# Reading a nanobody interface on ClpS, one side chain at a time

A histidine on one of the target's helices sits where the first and second binding loops of the starting nanobody meet, offering a ring that can both pack against side chains and form hydrogen bonds. The target is ClpS, the Clp protease adaptor, from a Lentimicrobiaceae bacterium. All structures and outcomes here are computed predictions, and none comes from a laboratory measurement.

Target sequence: MGTKEKTSVTPEVVEKEADLKNLILYNDDYNTFDFIIDSLVEVCGHDHNQAENCAIIAHHKGKCHIKKGNMDVIRPIYVEMTNRQITVEIV

Starting nanobody: QVQLQESGGGLVQAGGSLRLSCAASGNLSSVIAMGWYRQAPGKERELVASITSYGFPIYADSVKGRFTISRDNAKNTVYLQMNSLKPEDTAVYYCAALEVEEDEDDPGRYEAKQYWGQGTQVTVSS

The two are predicted to dock like this:
Amino acid sequence: MGTKEKTSVTPEVVEKEADLKNLILYNDDYNTFDFIIDSLVEVCGHDHNQAENCAIIAHHKGKCHIKKGNMDVIRPIYVEMTNRQITVEIV
Amino acid sequence: QVQLQESGGGLVQAGGSLRLSCAASGNLSSVIAMGWYRQAPGKERELVASITSYGFPIYADSVKGRFTISRDNAKNTVYLQMNSLKPEDTAVYYCAALEVEEDEDDPGRYEAKQYWGQGTQVTVSS
Repeated sequence: MGTKEKTSVTPEVVEKEADLKNLILYNDDYNTFDFIIDSLVEVCGHDHNQAENCAIIAHHKGKCHIKKGNMDVIRPIYVEMTNRQITVEIV
Repeated sequence: QVQLQESGGGLVQAGGSLRLSCAASGNLSSVIAMGWYRQAPGKERELVASITSYGFPIYADSVKGRFTISRDNAKNTVYLQMNSLKPEDTAVYYCAALEVEEDEDDPGRYEAKQYWGQGTQVTVSS
């Protein structure tokens, strides 16, 4: 009696580790610090101190991690930050 | 370990000026910025100004044109020159230093730690 092996390994692995994405904020010289900070609070769910620190880090180091999650969480944030003309990348 | 010592607070009339100083000591090698936050009664602490280790100033919109942040690298001291003071500038002002270290488990990701001074009262009377 042959047993059909379910090909579920890929979906489960993808749903656990491979599906987590990182949203990265990049430094820009266009937006004010207050606008970046407000956007991190309003769109990414940062508290104010977290947002302030991320904005400073992005300025000094060129980039800062701002959110981690599956694509269903990250994509709407990416779209809204991009609509605000804030430079972000999904990695 | 970073230690911060503020000075220069006090009482001043509206339209006046005041200069705050914050001397830093300890291991500053990973400190990327130092600055000033303030907290008025019943309000959350807010960023006033920060200056990076390379001398780039950052200001809250509410203080642009009135406040100037600067640093003296030889003294590890950051200054906040506050001009055209208003009663709404009344708050406890805290010096802060932002330390960033690379995450040892994820190189290229940075962990942030913030050090705070004891605070100095600034009161602007009408």

Residues are numbered sequentially along each chain, without an antibody numbering scheme, which makes that histidine H60. The helical face around it includes the target's hydrophobic F33, I56 and I57 and its polar N49, E52 and N53. The binder meets this face with its loops CDR1, CDR2 and CDR3, and with part of its framework. Each trial makes a substitution in the baseline, the best design so far.

## 1. F56->L

What happens when leucine replaces the binder's F56 in CDR2? The modelled interaction gets weaker. Phenylalanine rests against the target's H59, whereas the leucine variant cannot be placed reliably on the target. A flat ring may suit the histidine better than a branched side chain does, though there are no new contacts to check this against.

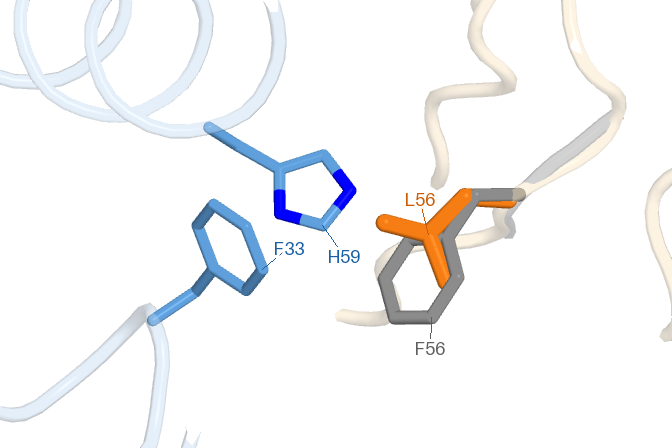
F56->L laid onto the earlier design's pose, with the old side chain gray, the new one orange and the target's F33 and H59 blue. Throughout, dashed lines are the polar contacts of just the one model drawn; the discussion ignores those that don't recur across predictions.

## 2. R109->F

How does the binder fare with phenylalanine in place of R109 in CDR3? Predicted affinity rises, and F109 joins the baseline. Arginine lies against the target's H65, with its positive charge near that of the target's K68. Phenylalanine keeps H65 and adds N22, I24 and V91 on the target's strands. Elsewhere, binder Y110 gains target I57, while binder D61 stops packing against target D34. The likely benefit combines relief from charge repulsion with burial of hydrophobic surface, and this trial cannot separate the two.

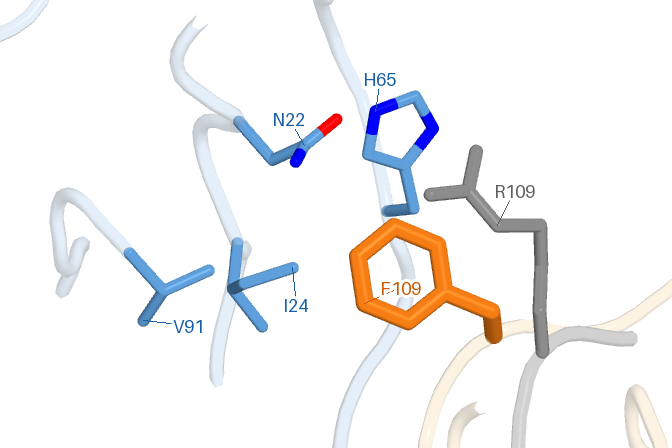
R109->F with the target's N22, I24, H65 and V91.

## 3. T52->Y

What does tyrosine do at the binder's T52 in CDR2? It comes out far behind in the prediction. Threonine only grazes the target's H59 and H60, and with tyrosine no dependable binding arrangement emerges. Light contact need not mean spare room, and the large ring may crowd the histidines or distort its own loop.

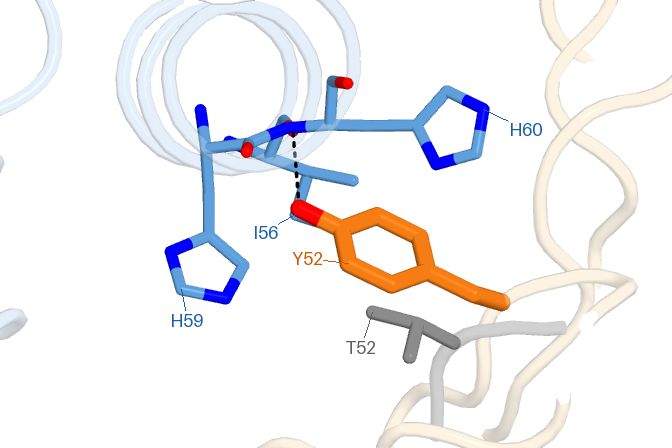
T52->Y with the target's I56, H59 and H60.

## 4. S50->W

Suppose the binder's S50, also in CDR2, becomes tryptophan: which way does the prediction move? Predicted affinity falls. Serine hardly reaches the target's I56, while tryptophan packs against it, and binder Y37 gains a hydrogen bond to target E52. However, binder I58 loses its own contact with I56. The new ring appears to displace a neighbour, which may cost more than it brings.

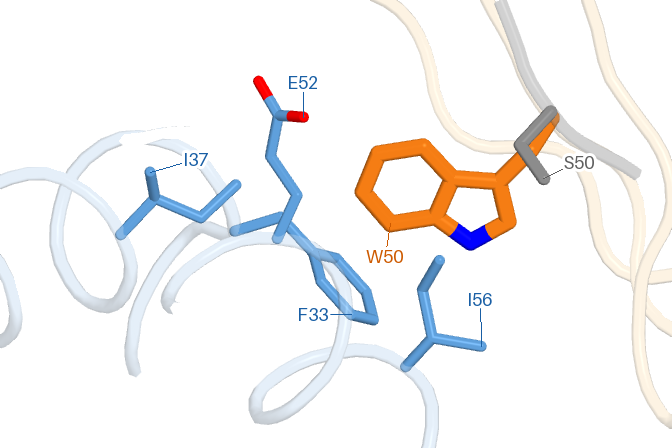
S50->W with the target's F33, I37, E52 and I56.

## 5. I58->L

Does it matter if the binder's I58 in CDR2 becomes its isomer, leucine? It does, as the modelled interaction gets weaker. Isoleucine touches the target's F33 and I56, whereas leucine keeps F33 and trades I56 for I37. Since size and hydrophobicity hardly change, the position of the branch probably matters. As in trial 4, a setback accompanies this position's loss of target I56.

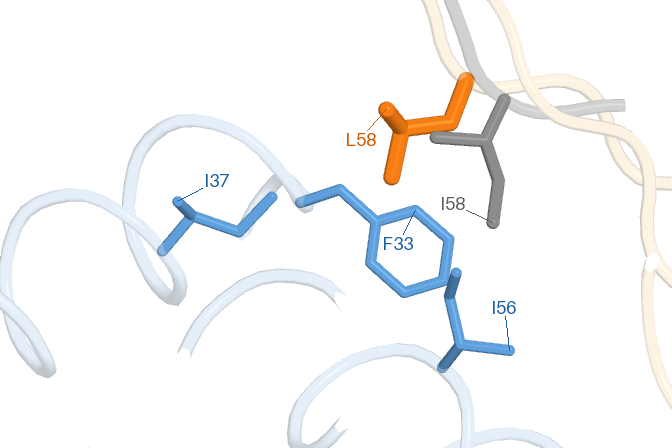
I58->L with the target's F33, I37 and I56.

## 6. I32->D

What follows from putting aspartate at the binder's I32 in CDR1? Predicted affinity falls steeply. Isoleucine nestles against the target's I57 and H60, and the aspartate variant has no trustworthy placement. A carboxylate is costly to strip of water, and it would probably find little compensation beside the target's nonpolar I57.

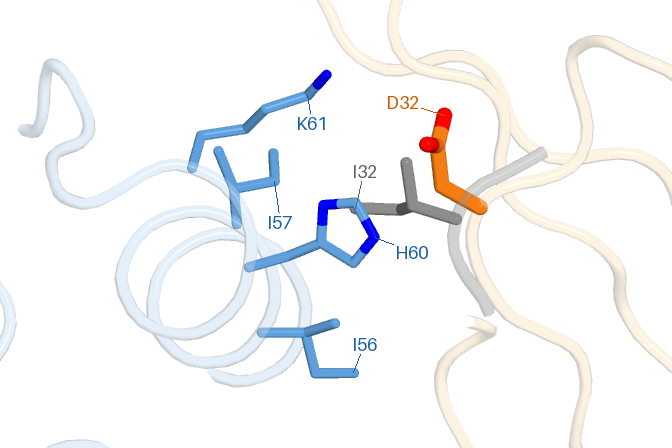
I32->D with the target's I56, I57, H60 and K61.

## 7. Y110->L

How does leucine compare with the binder's Y110 in CDR3? Leucine comes out behind in the prediction. Tyrosine spans the target's I57 and K61, but leucine retains only K61. The longer, flatter side chain seems able to lie along the lysine while also covering the hydrophobic surface beside it.

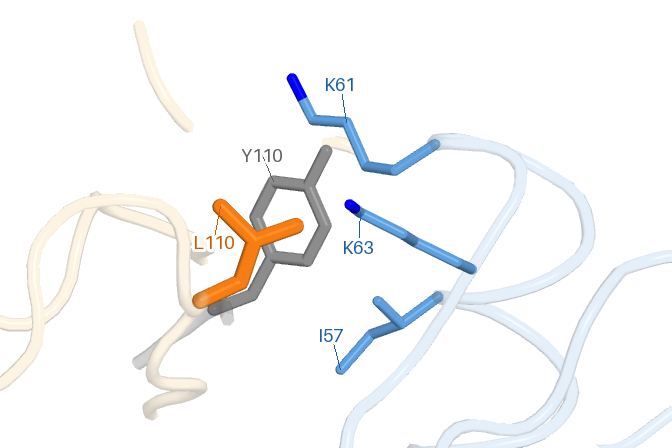
Y110->L with the target's I57, K61 and K63.

## 8. F56->K

What if the binder's F56 in CDR2 becomes a positively charged lysine? The modelled interaction weakens. In the current baseline, phenylalanine contacts the target's F33 and H59, and lysine holds only H59. Other contacts appear: binder L47 makes a backbone hydrogen bond to target E52, binder T52 meets target H60, and binder I58 meets target H59. These apparently do not make up for losing the aromatic ring.

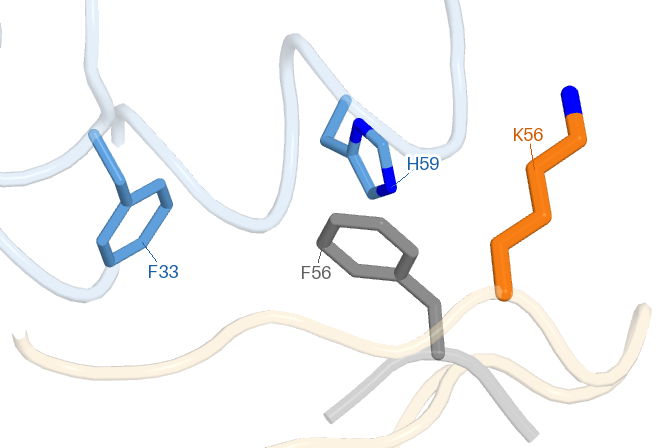
F56->K with the target's F33 and H59.

## 9. Q114->M

What is the effect of methionine at the binder's Q114, late in CDR3? A large fall in predicted affinity results. Glutamine forms hydrogen bonds with the target's N49 and N53, and the methionine variant yields no convincing complex. Methionine is similar in length but has no amide, which suggests that hydrogen bonding is what this position contributes.

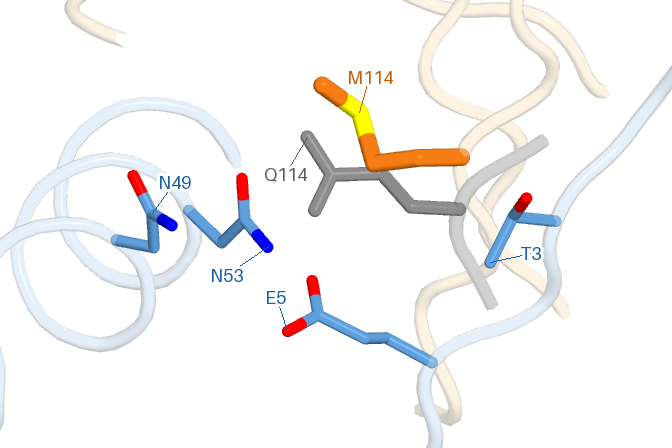
Q114->M with the target's T3, E5, N49 and N53.

## 10. T52->N

Back in CDR2, how does the binder respond to asparagine at T52? The modelled interaction gets much weaker. Threonine's glancing contact with the target's H59 and H60 gives way to a complex too uncertain to interpret. Asparagine is far smaller than tyrosine, so bulk alone cannot explain both results. Threonine may help shape the loop, although its contacts do not show this.

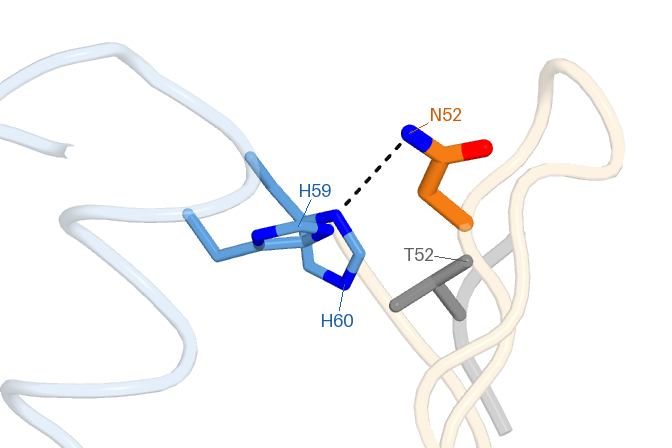
T52->N with the target's H59 and H60.

## 11. I32->Y

Where does the design land with tyrosine at the binder's I32 in CDR1? It lands far behind in the prediction. Isoleucine fits against the target's I57 and H60, while the tyrosine variant finds no well-defined position. With both a small charged residue and a large aromatic one faring badly, the spot seems to call for a compact hydrophobic side chain.

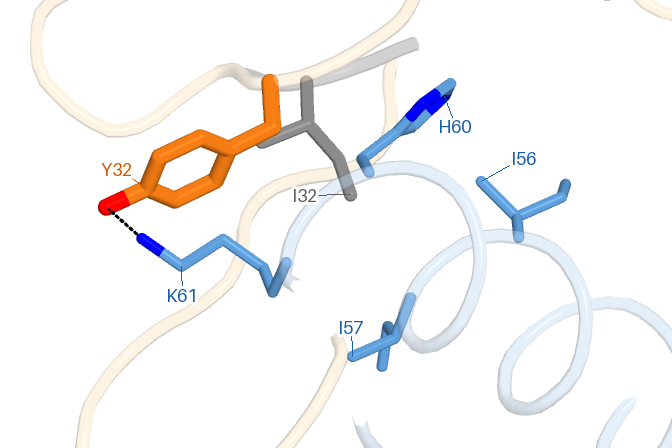
I32->Y with the target's I56, I57, H60 and K61.

## 12. Q114->L

What does a branched leucine do at the binder's Q114 in CDR3? Predicted affinity drops sharply. Leucine's side chain cannot reproduce glutamine's hydrogen bonds to the target's N49 and N53, and the variant's placement is unresolved. A nonpolar group here would presumably leave those target amides without a partner.

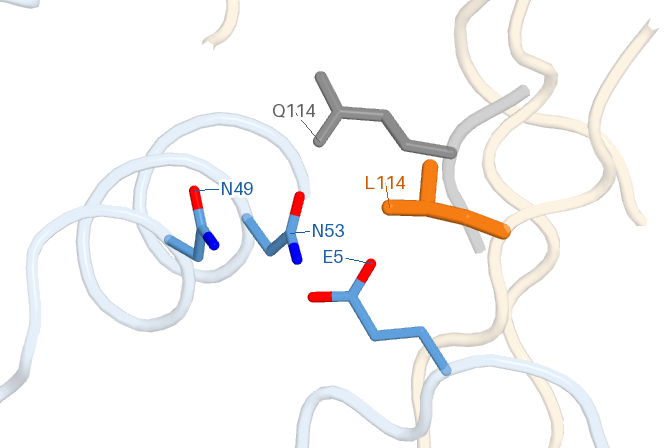
Q114->L with the target's E5, N49 and N53.

## 13. Q114->Y

And if the binder's Q114 becomes tyrosine, which carries a hydroxyl? The modelled interaction again gets far weaker. No reliable complex replaces the one in which glutamine bonds to the target's N49 and N53. Tyrosine can form hydrogen bonds, but its hydroxyl sits at the end of a long, rigid ring, probably in the wrong place for these partners.

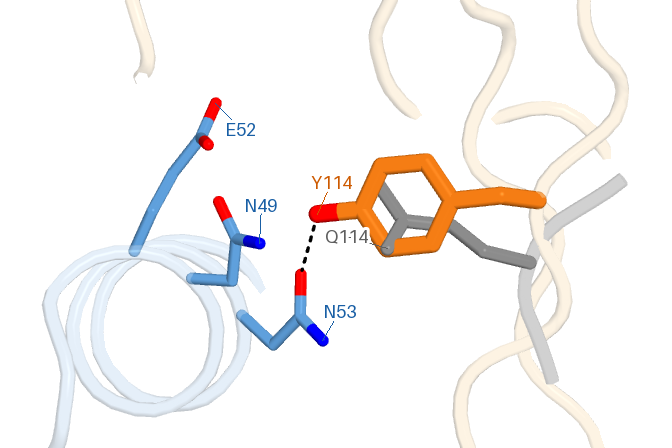
Q114->Y with the target's N49, E52 and N53.

## 14. Y54->N

What comes of exchanging the binder's Y54 in CDR2 for asparagine? The variant comes out ahead in the prediction, so N54 is carried forward with F109. Tyrosine leans on the target's H60, which asparagine only brushes. Binder S53 also loses its hydrogen bond to H60, while binder D61 regains packing against target D34. These contacts do not readily explain the gain. Asparagine often suits tight turns and may ease the loop, but that is conjecture.

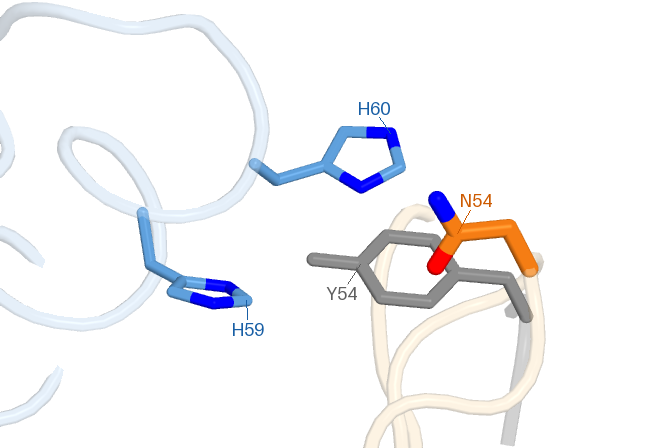
Y54->N with the target's H59 and H60.

## 15. F56->L

With N54 now nearby in CDR2, how does leucine fare at the binder's F56? Predicted affinity falls. This time the variant can be placed: phenylalanine in the baseline touches the target's H59, while leucine touches F33 as well, and binder S53 recovers its hydrogen bond to target H60. The contacts alone do not account for the decline, though it agrees with trial 1 in suggesting a preference for the phenyl ring.

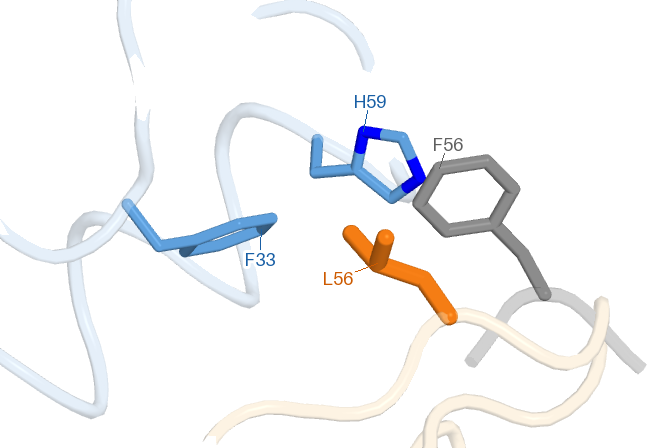
F56->L with the target's F33 and H59.

## 16. Q114->N

What happens when the binder's Q114 in CDR3 is shortened to asparagine? The modelled interaction gets stronger, and N114 enters the baseline. Like glutamine, asparagine forms hydrogen bonds with the target's N49 and N53. It keeps the amide that methionine, leucine and tyrosine all lack, which points to that group as the requirement. The unchanged partners do not explain the improvement, but a shorter side chain may give up less freedom on binding.

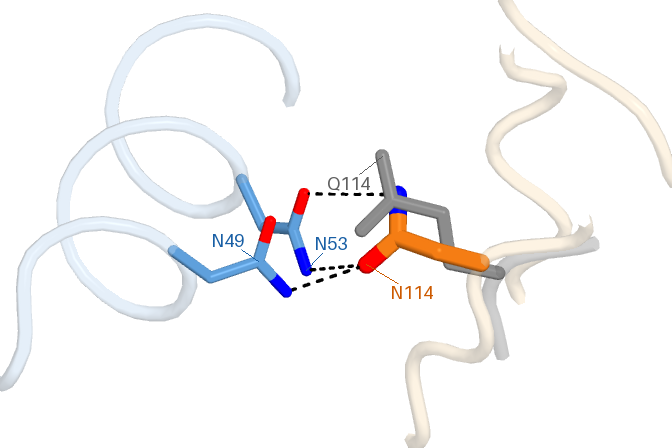
Q114->N with the target's N49 and N53.

## 17. D106->W

How does tryptophan at the binder's D106 in CDR3 change things? Predicted affinity rises, and W106 is kept. Aspartate has no lasting contact with the target, whereas tryptophan lies across the target's N22, I24 and H65. Binder F109 gives up target N22 and picks up target K63. The two rings seem to share the strand surface, so the gain plausibly comes from covering more of it with a position that previously sat idle.

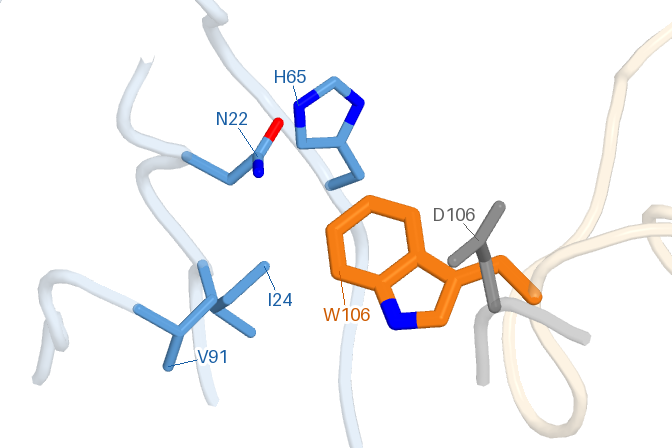
D106->W with the target's N22, I24, H65 and V91.

## 18. F56->W

What does the larger ring system of tryptophan do at the binder's F56 in CDR2? It comes out behind in the prediction, and phenylalanine stays. Both side chains rest against the target's F33 and H59, so the contacts offer no explanation. Taken with leucine and lysine, the result suggests that phenylalanine's size and shape matter as well as its aromatic character.

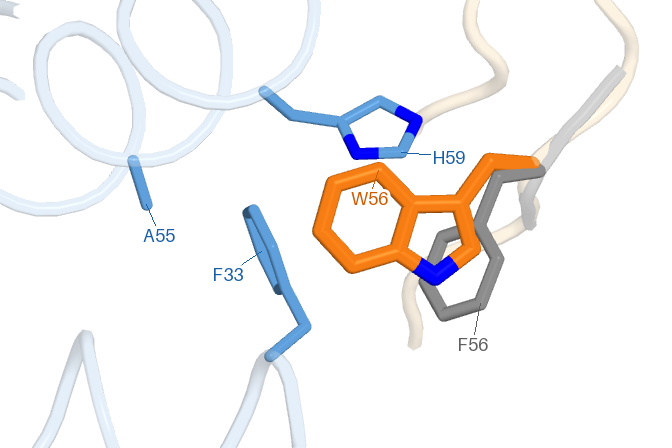
F56->W with the target's F33, A55 and H59, the old binder laid onto the new pose.

## The resulting design

The best design overall carries Y54->N + D106->W + R109->F + Q114->N. It comes out far ahead of the starting nanobody in the prediction, and its interface is modelled with confidence.

Final sequence: QVQLQESGGGLVQAGGSLRLSCAASGNLSSVIAMGWYRQAPGKERELVASITSNGFPIYADSVKGRFTISRDNAKNTVYLQMNSLKPEDTAVYYCAALEVEEDEDWPGFYEAKNYWGQGTQVTVSS

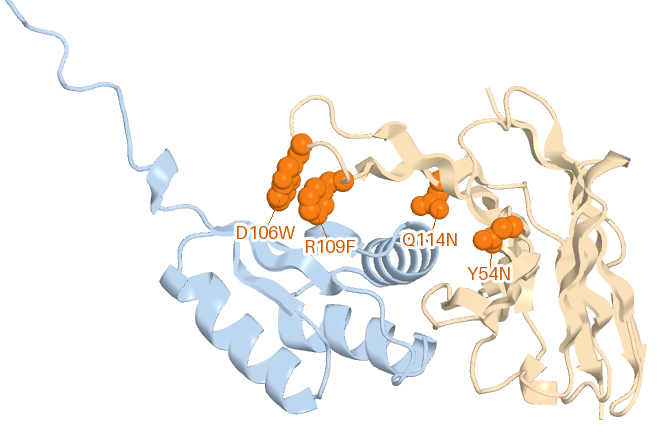
The whole final complex, with the target pale blue, the binder pale orange and the side chains that differ from the start as orange spheres.

## What does ClpS want from a binder?

On the target's strands, around N22, I24, K63 and H65, the predictions favor aromatic side chains over the original charged ones, as supplied by binder W106 and F109. At the target's N49 and N53 they favor an amide at binder position 114, with asparagine ahead of glutamine.

Across the rest of the helical face, they favor closely fitted hydrophobic and aromatic residues: binder I32 against target I57 and H60, binder F56 against target F33 and H59, binder I58 against target F33, and binder Y110 along target K61. The binder's L98, V100 and A112 add packing on that face, and its framework residues Y37, L47 and D61 reach the target's E52 or D34, but no trial tests these positions.

The predictions argue most strongly against aspartate or tyrosine at binder position 32, nonpolar or aromatic residues at 114, and tyrosine or asparagine in place of T52. They also disfavor tryptophan at 50, leucine at 58 or 110, and every replacement tried at 56. Extra contact is not always rewarded, and in the binder's CDR2 the predictions favor leaving S50, T52 and N54 small and polar.